Reshaping a minibinder against a Streptomyces DUF6884 domain-containing protein

The binder covers a surface of its target, a DUF6884 domain-containing protein from Streptomyces, where a helix displays aromatic rings among acidic side chains. Neighbouring loops offer backbone groups for hydrogen bonding, and a helix near the target's N-terminus borders the site. All structures and outcomes described here are computed predictions, not laboratory measurements.

Target sequence: MTEDGWERARAEGAGRFRIVVVGCGKAKQDRRVTAGVMYVGTFHGSCRETAKALLQDGGRQYILSAAHGLLDLSTQIDPYDITVGDPGSVSADFVQAQVWERGIESAEVTVLAGSKYVALARHSWPDLQAPLAGAGGIGEMKQRLSQIRLAARAEAGQER

Starting binder, 64 residues: QKKYTEEQRELIRRQIRVMTERLEELEKVNADDPDSPYNVSAEELERRRENTRRIIKSLEEKLQ

Modelled complex:
Amino acid sequence: MTEDGWERARAEGAGRFRIVVVGCGKAKQDRRVTAGVMYVGTFHGSCRETAKALLQDGGRQYILSAAHGLLDLSTQIDPYDITVGDPGSVSADFVQAQVWERGIESAEVTVLAGSKYVALARHSWPDLQAPLAGAGGIGEMKQRLSQIRLAARAEAGQER
Amino acid sequence: QKKYTEEQRELIRRQIRVMTERLEELEKVNADDPDSPYNVSAEELERRRENTRRIIKSLEEKLQ
């Protein structure tokens, strides 16, 4: 069972697939749900929509959680109230073990998150792309996200 | 006085469970098996096992 899961994850991470890692958010559902449903904030939502646009031609989206590390969208989690760097948050080494488990250490990685989450992820992927880096605040980050979505969707429309 | 709230301690306990399960899976892998599903050397596999053990130990120490 686990050998088949490891083969699939390894193949997905072998450099043929793109991944987008989306940071979690403070606003959450109040019960156990999947990671893909847990986070309800507008910035998180903008990141999720941008990830979908970036991955329209293939690849995989993950969420990076302060409490749980790297999450598949289908993983059931309980709500929590910590952020990256708080006591009880995951270490960069913890996240790296999860990256190895999935065999995605060599993937092409884009991180759509604030600086603390980018730093957490960079231990696993030193060459990751962080298109929101250097933004002066949430407003500029959302503007960059919108521009990325528009560019990605325009490219897909040209290829119809 | 404890370093962590009970919520934080429970999150650390969950992290230990996740890494313990990870280590159990890694220990089932036979690196000398030519049919191994992993494309990593035996040395890299053992490095990953040791890193996982180190993570578990560090987390357990936080609960002391």

In the starting model, the binder's first helix runs from the target loops around Ala67, Ile82 and Pro87 to target Phe94, Ala97 and Glu101. Its second helix lies against target Asp93, Phe94 and Trp100, and the connecting loop reaches target Trp6 and Arg10. Each trial changes the reference, meaning the best design so far, and is compared with it.

Trial 1. According to the structural model, Arg47Lys increases binding to the target. Arg47, in the binder's second helix, rests against target Trp100, whereas the lysine keeps the positive charge but makes no lasting contact. The arginine's contact thus appears dispensable, although its loss does not explain the gain. This variant becomes the reference.

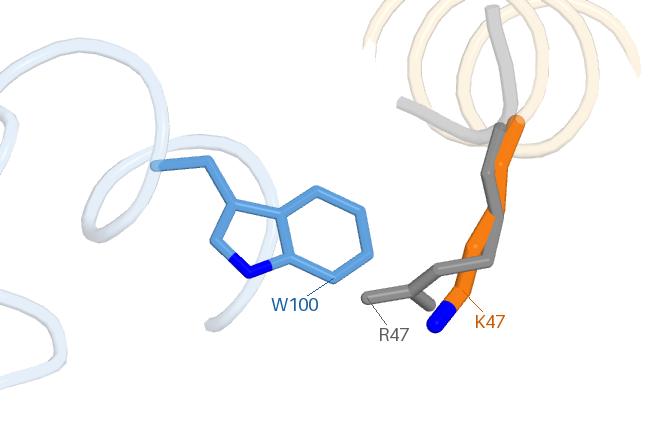
Arg47Lys beside target Trp100, with the old side chain in gray, the new one in orange and the target residue in blue. Only one of the repeated predictions is pictured each time, with dashes for its possible hydrogen bonds; some don't hold up in repeat predictions, and the text doesn't count them.

Trial 2. By the model's reckoning, the Tyr38Phe + Arg48Lys variant is a far weaker binder than the reference. In the reference, loop residue Tyr38 lies against target Trp6, while second-helix Arg48 leans on target Trp100 and forms a salt bridge with Glu105. The variant cannot be placed reliably on the target, so its contacts are unknown. Both changes look conservative, yet one removes a hydroxyl and the other a flat guanidinium group, and either loss could matter. Neither change is kept.

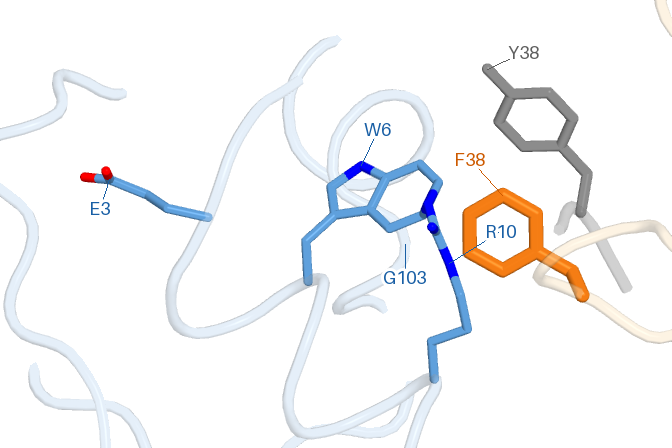
Tyr38Phe with target Glu3, Trp6, Arg10 and Gly103.

Trial 3. Predicted affinity for the Arg48Ile variant goes down sharply. No dependable bound arrangement emerges, but the old contacts suggest a reason. Arginine can both lie along target Trp100 and reach the carboxylate of Glu105, whereas a short, branched, uncharged isoleucine cannot form that salt bridge. Arg48 stays.

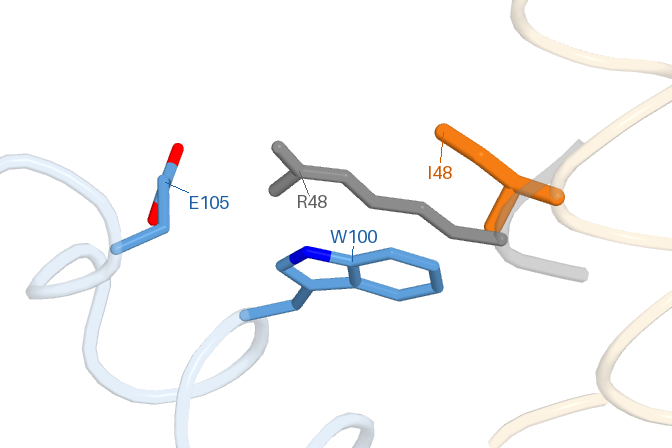
Arg48Ile with target Trp100 and Glu105.

Trial 4. Modelled with the target, the Ile55Tyr variant is seemingly a much weaker binder. Ile55, in the second helix, nestles against target Asp93 and Phe94, and with tyrosine there the model finds no convincing fit. The larger ring may be too bulky for this space. The change is dropped.

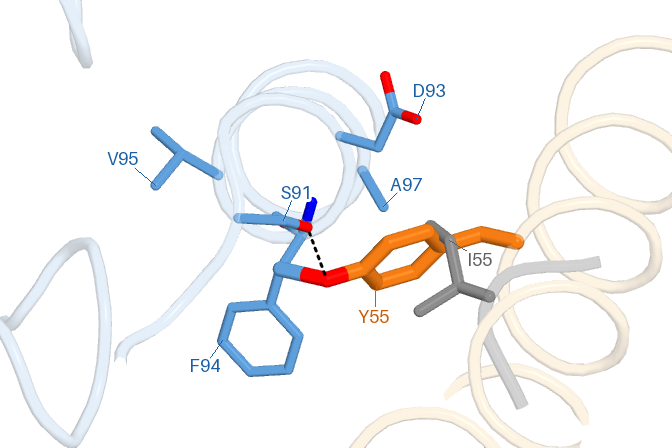
Ile55Tyr with target Asp93, Phe94, Ala97 and their neighbours.

Trial 5. The Gln8Tyr substitution is predicted to reduce affinity greatly. Gln8, early in the first helix, sits against target Pro87, while the variant's position on the target is uncertain. Aromatic rings often stack well on proline, but this spot may need a slimmer, more flexible polar side chain. Gln8 is retained.

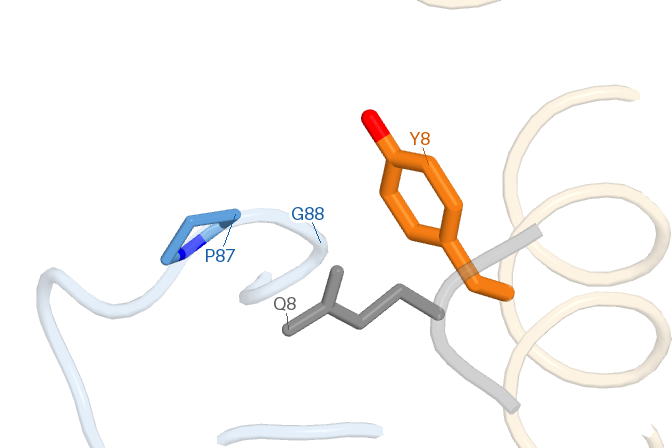
Gln8Tyr with target Pro87 and Gly88.

Trial 6. According to the structural model, Leu59Val greatly decreases binding. Leu59, late in the second helix, has no persistent target contact in the reference, and the variant yields no trustworthy complex, so contacts do not explain the result. Valine is shorter and less favourable in helices, which might unsettle the binder's own fold. The reference stands.

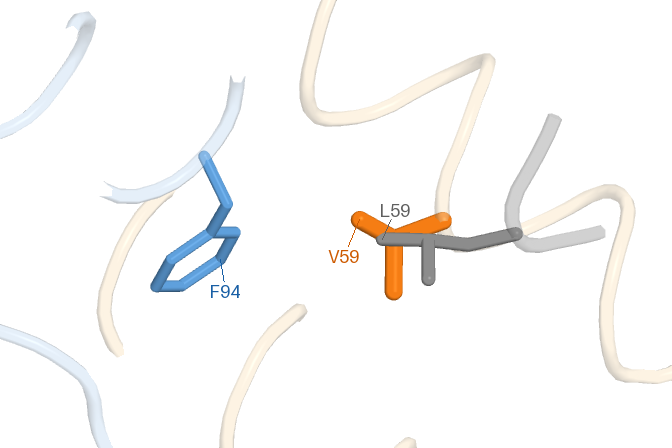
Leu59Val with target Phe94.

Trial 7. By the model's reckoning, the Arg22Lys variant binds far more weakly than the reference. There, Arg22 of the first helix lies against target Glu101. The lysine instead touches target Ala97 and hydrogen-bonds to its backbone. Losing Glu101 may cost more than this bond returns, a reminder that a hydrogen bond alone does not guarantee a better design. The change is discarded.

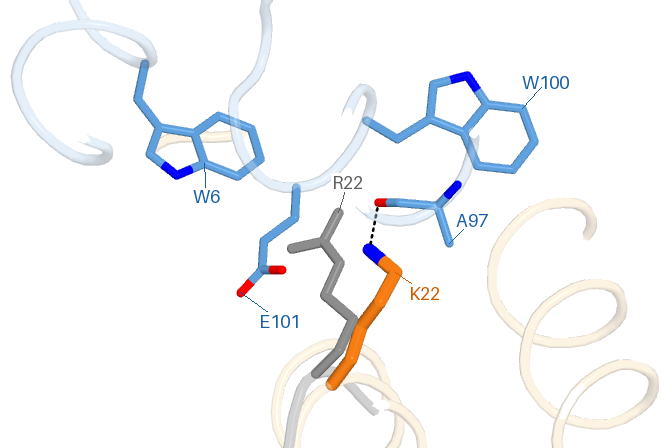
Arg22Lys with target Trp6, Ala97, Trp100 and Glu101.

Trial 8. Predicted affinity for the Met19Arg variant falls steeply. Met19, in the first helix, covers target Phe94 and Ala97, and the arginine variant has no well-defined placement. A plausible cause is the cost of burying a charge against a nonpolar patch that suits flexible, hydrophobic methionine. Met19 stays.

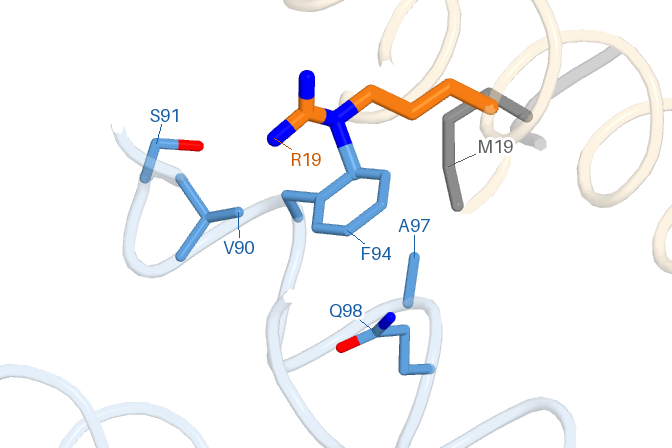
Met19Arg with target Val90, Phe94, Ala97 and Gln98.

Trial 9. In the modelled complex, the Tyr38Trp + Arg48Tyr variant appears to be a much weaker binder. Binder Trp38 keeps the loop's contact with target Trp6 and adds Glu3. Binder Tyr48 still meets target Trp100, but the salt bridge to Glu105 is gone. Together with Arg48Ile, this suggests that packing alone cannot replace the arginine, though the loop change may contribute too. Neither is carried forward.

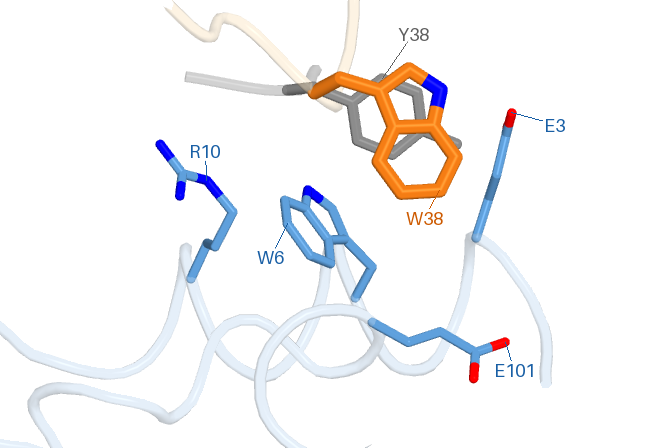
Tyr38Trp with target Glu3, Trp6, Arg10 and Glu101.

Trial 10. The Asn39Lys substitution enhances computed affinity for the target. Neither side chain at this loop position touches the target consistently, so direct contacts offer no explanation. The added positive charge might complement the largely acidic site from a distance, or alter the loop's shape. Asn39Lys joins Arg47Lys in the reference.

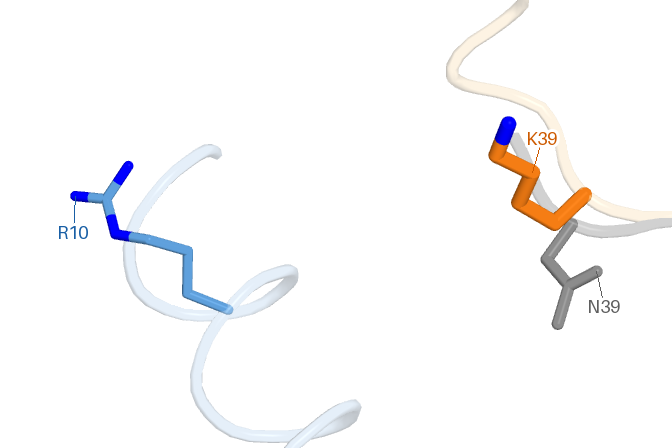
Asn39Lys with target Arg10.

Trial 11. According to the structural model, Arg22Phe + Thr52Val increases binding. Where Arg22 meets only target Glu101, the phenylalanine spreads across Ala97, Trp100 and Glu101, preserving the contact that lysine loses in trial 7. In the second helix, Thr52 has no regular target partner, while valine just grazes Ala97. A broader nonpolar surface probably helps, but the contributions of the two changes cannot be separated. Both enter the reference.

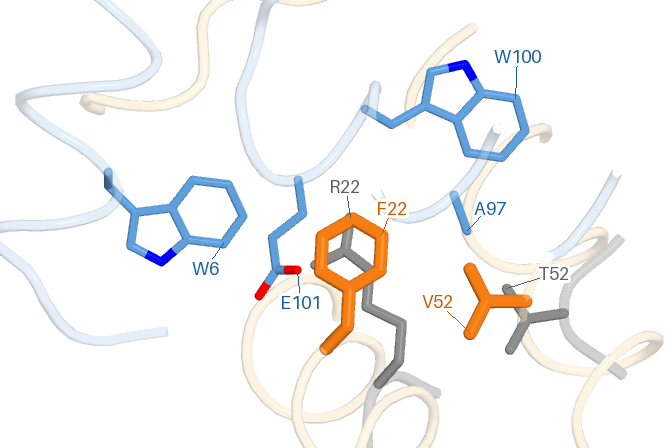
Arg22Phe + Thr52Val with target Trp6, Ala97, Trp100 and Glu101.

Trial 12. By the model's reckoning, the Glu7Gln + Lys39Pro variant is about as good a binder as the reference. In the binder's first helix, Gln7 preserves the glutamate's hydrogen bond to the backbone of target Asp81, so that bond seems not to need a charge. The glutamine also meets target Tyr80, and Pro39 reaches target Arg10 where lysine has no steady partner. The added contacts bring no net gain, and the reference is unchanged.

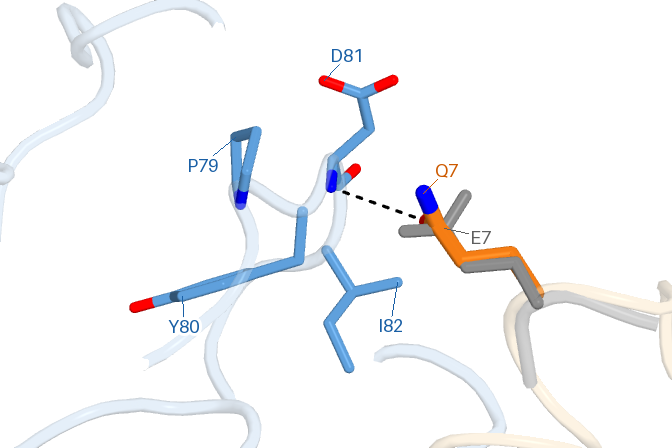
Glu7Gln with target Pro79, Tyr80, Asp81 and Ile82.

Trial 13. Predicted affinity for the Arg14Glu variant stays about the same. Arg14, in the first helix, sits near the similarly charged target Arg32. Glutamate removes that pairing but finds no stable partner, while binder Pro37 picks up a contact with target Glu3. The apparent repulsion may cost little, perhaps because water screens it. The change is not kept.

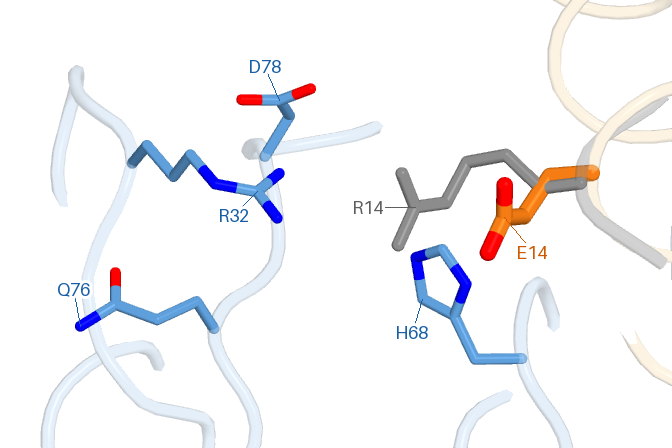
Arg14Glu with target Arg32, His68, Gln76 and Asp78.

Trial 14. Modelled in complex with the target, the Pro37Gln variant is seemingly no different as a binder. The loop proline only brushes target Glu7 and Arg10, whereas the longer glutamine settles against target Glu7. Such a contact at the rim may be too exposed to add much. Pro37 remains.

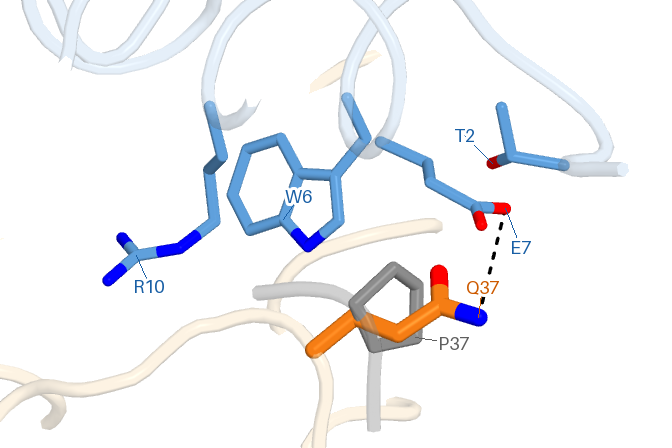
Pro37Gln with target Thr2, Trp6, Glu7 and Arg10.

Trial 15. The Glu21His + Glu25Leu pair is predicted to be roughly neutral for affinity. In the first helix, position 21 goes from no lasting contact to a faint touch on target Glu101, and position 25 trades target Met1 for Trp6. Leucine is a reasonable partner for an indole ring, but this may simply exchange one peripheral contact for another. Neither change is adopted.

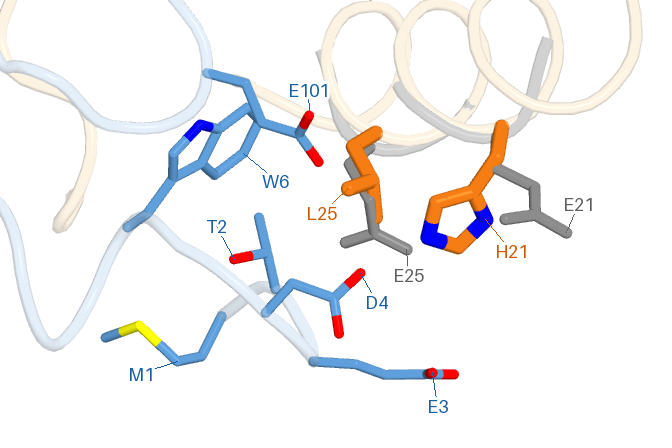
Glu21His + Glu25Leu with target Met1, Glu3, Trp6 and Glu101.

Trial 16. According to the structural model, Arg54Lys + Ile55Val leaves binding essentially unaffected. Second-helix Arg54 forms a salt bridge with target Asp93 in the starting design but has no steady partner in the reference, and lysine finds none either. Val55 keeps isoleucine's contacts with target Asp93 and Phe94, and binder Val52 now meets target Trp100. Set beside Ile55Tyr, this suggests that position 55 accepts a smaller aliphatic group more readily than a large ring. The reference stands.

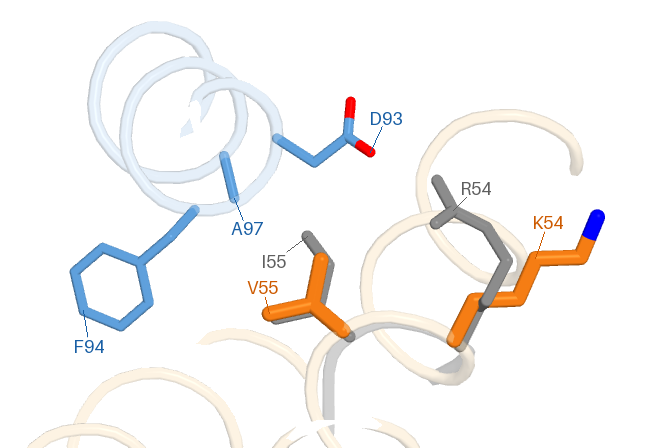
Arg54Lys + Ile55Val with target Asp93, Phe94 and Ala97.

Trial 17. By the model's reckoning, the Leu11Asn + Asn51Gln variant binds about as well as the reference. Like leucine, first-helix Asn11 sits against target Ala67 and Ile82, and it adds hydrogen bonds to the backbone of Ala67 and Gly88. Second-helix Gln51 stays on target Trp100 and adds a hydrogen bond to Asp93. Elsewhere, binder Glu7 gains packing against target Asp81 and Ile82, but binder Gln15 loses its bond to the Ala67 backbone. That loss, with the cost of stripping water from polar groups, may offset the gains. Neither change is kept.

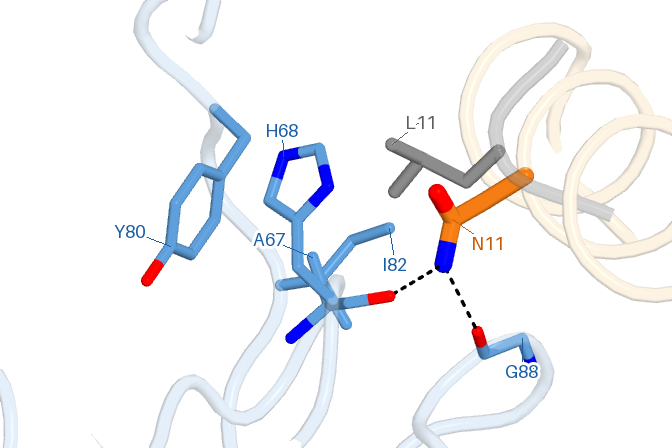
Leu11Asn with target Ala67, His68, Tyr80, Ile82 and Gly88.

The best design overall is the reference established in trial 11. It carries Arg22Phe + Asn39Lys + Arg47Lys + Thr52Val, has a confidently modelled interface, and is predicted to bind far better than the starting binder.

Final sequence: QKKYTEEQRELIRRQIRVMTEFLEELEKVNADDPDSPYKVSAEELEKRRENVRRIIKSLEEKLQ

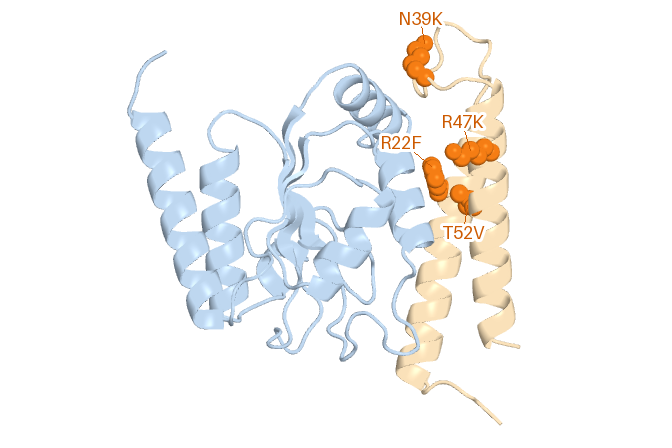
The whole final complex, with the target in pale blue, the binder in pale orange and the side chains that differ from the start as orange spheres.

Against this target, the predictions favor nonpolar cover over target Phe94, Ala97 and Trp100. The binder supplies it with Val18, a flexible Met19, an aromatic Phe22 (introduced together with Val52), a compact aliphatic residue at 55, and Leu59, which reaches target Phe94 in the final model. Polar side chains anchor the edges: binder Glu7, Gln8 and Gln15 hydrogen-bond to the backbone of the target's loops, Tyr38 now bonds to the backbone of target Trp100, and Arg48 spans target Trp100 and Glu105. Lysine is favored at binder positions 39 and 47 despite making no steady contact, while the changes tried at 7, 11, 14, 21, 25, 37, 51 and 54 are tolerated without benefit. The predictions argue against tyrosine at 8 or 55, arginine at 19, lysine at 22, shortening Leu59 to valine, and giving up Arg48.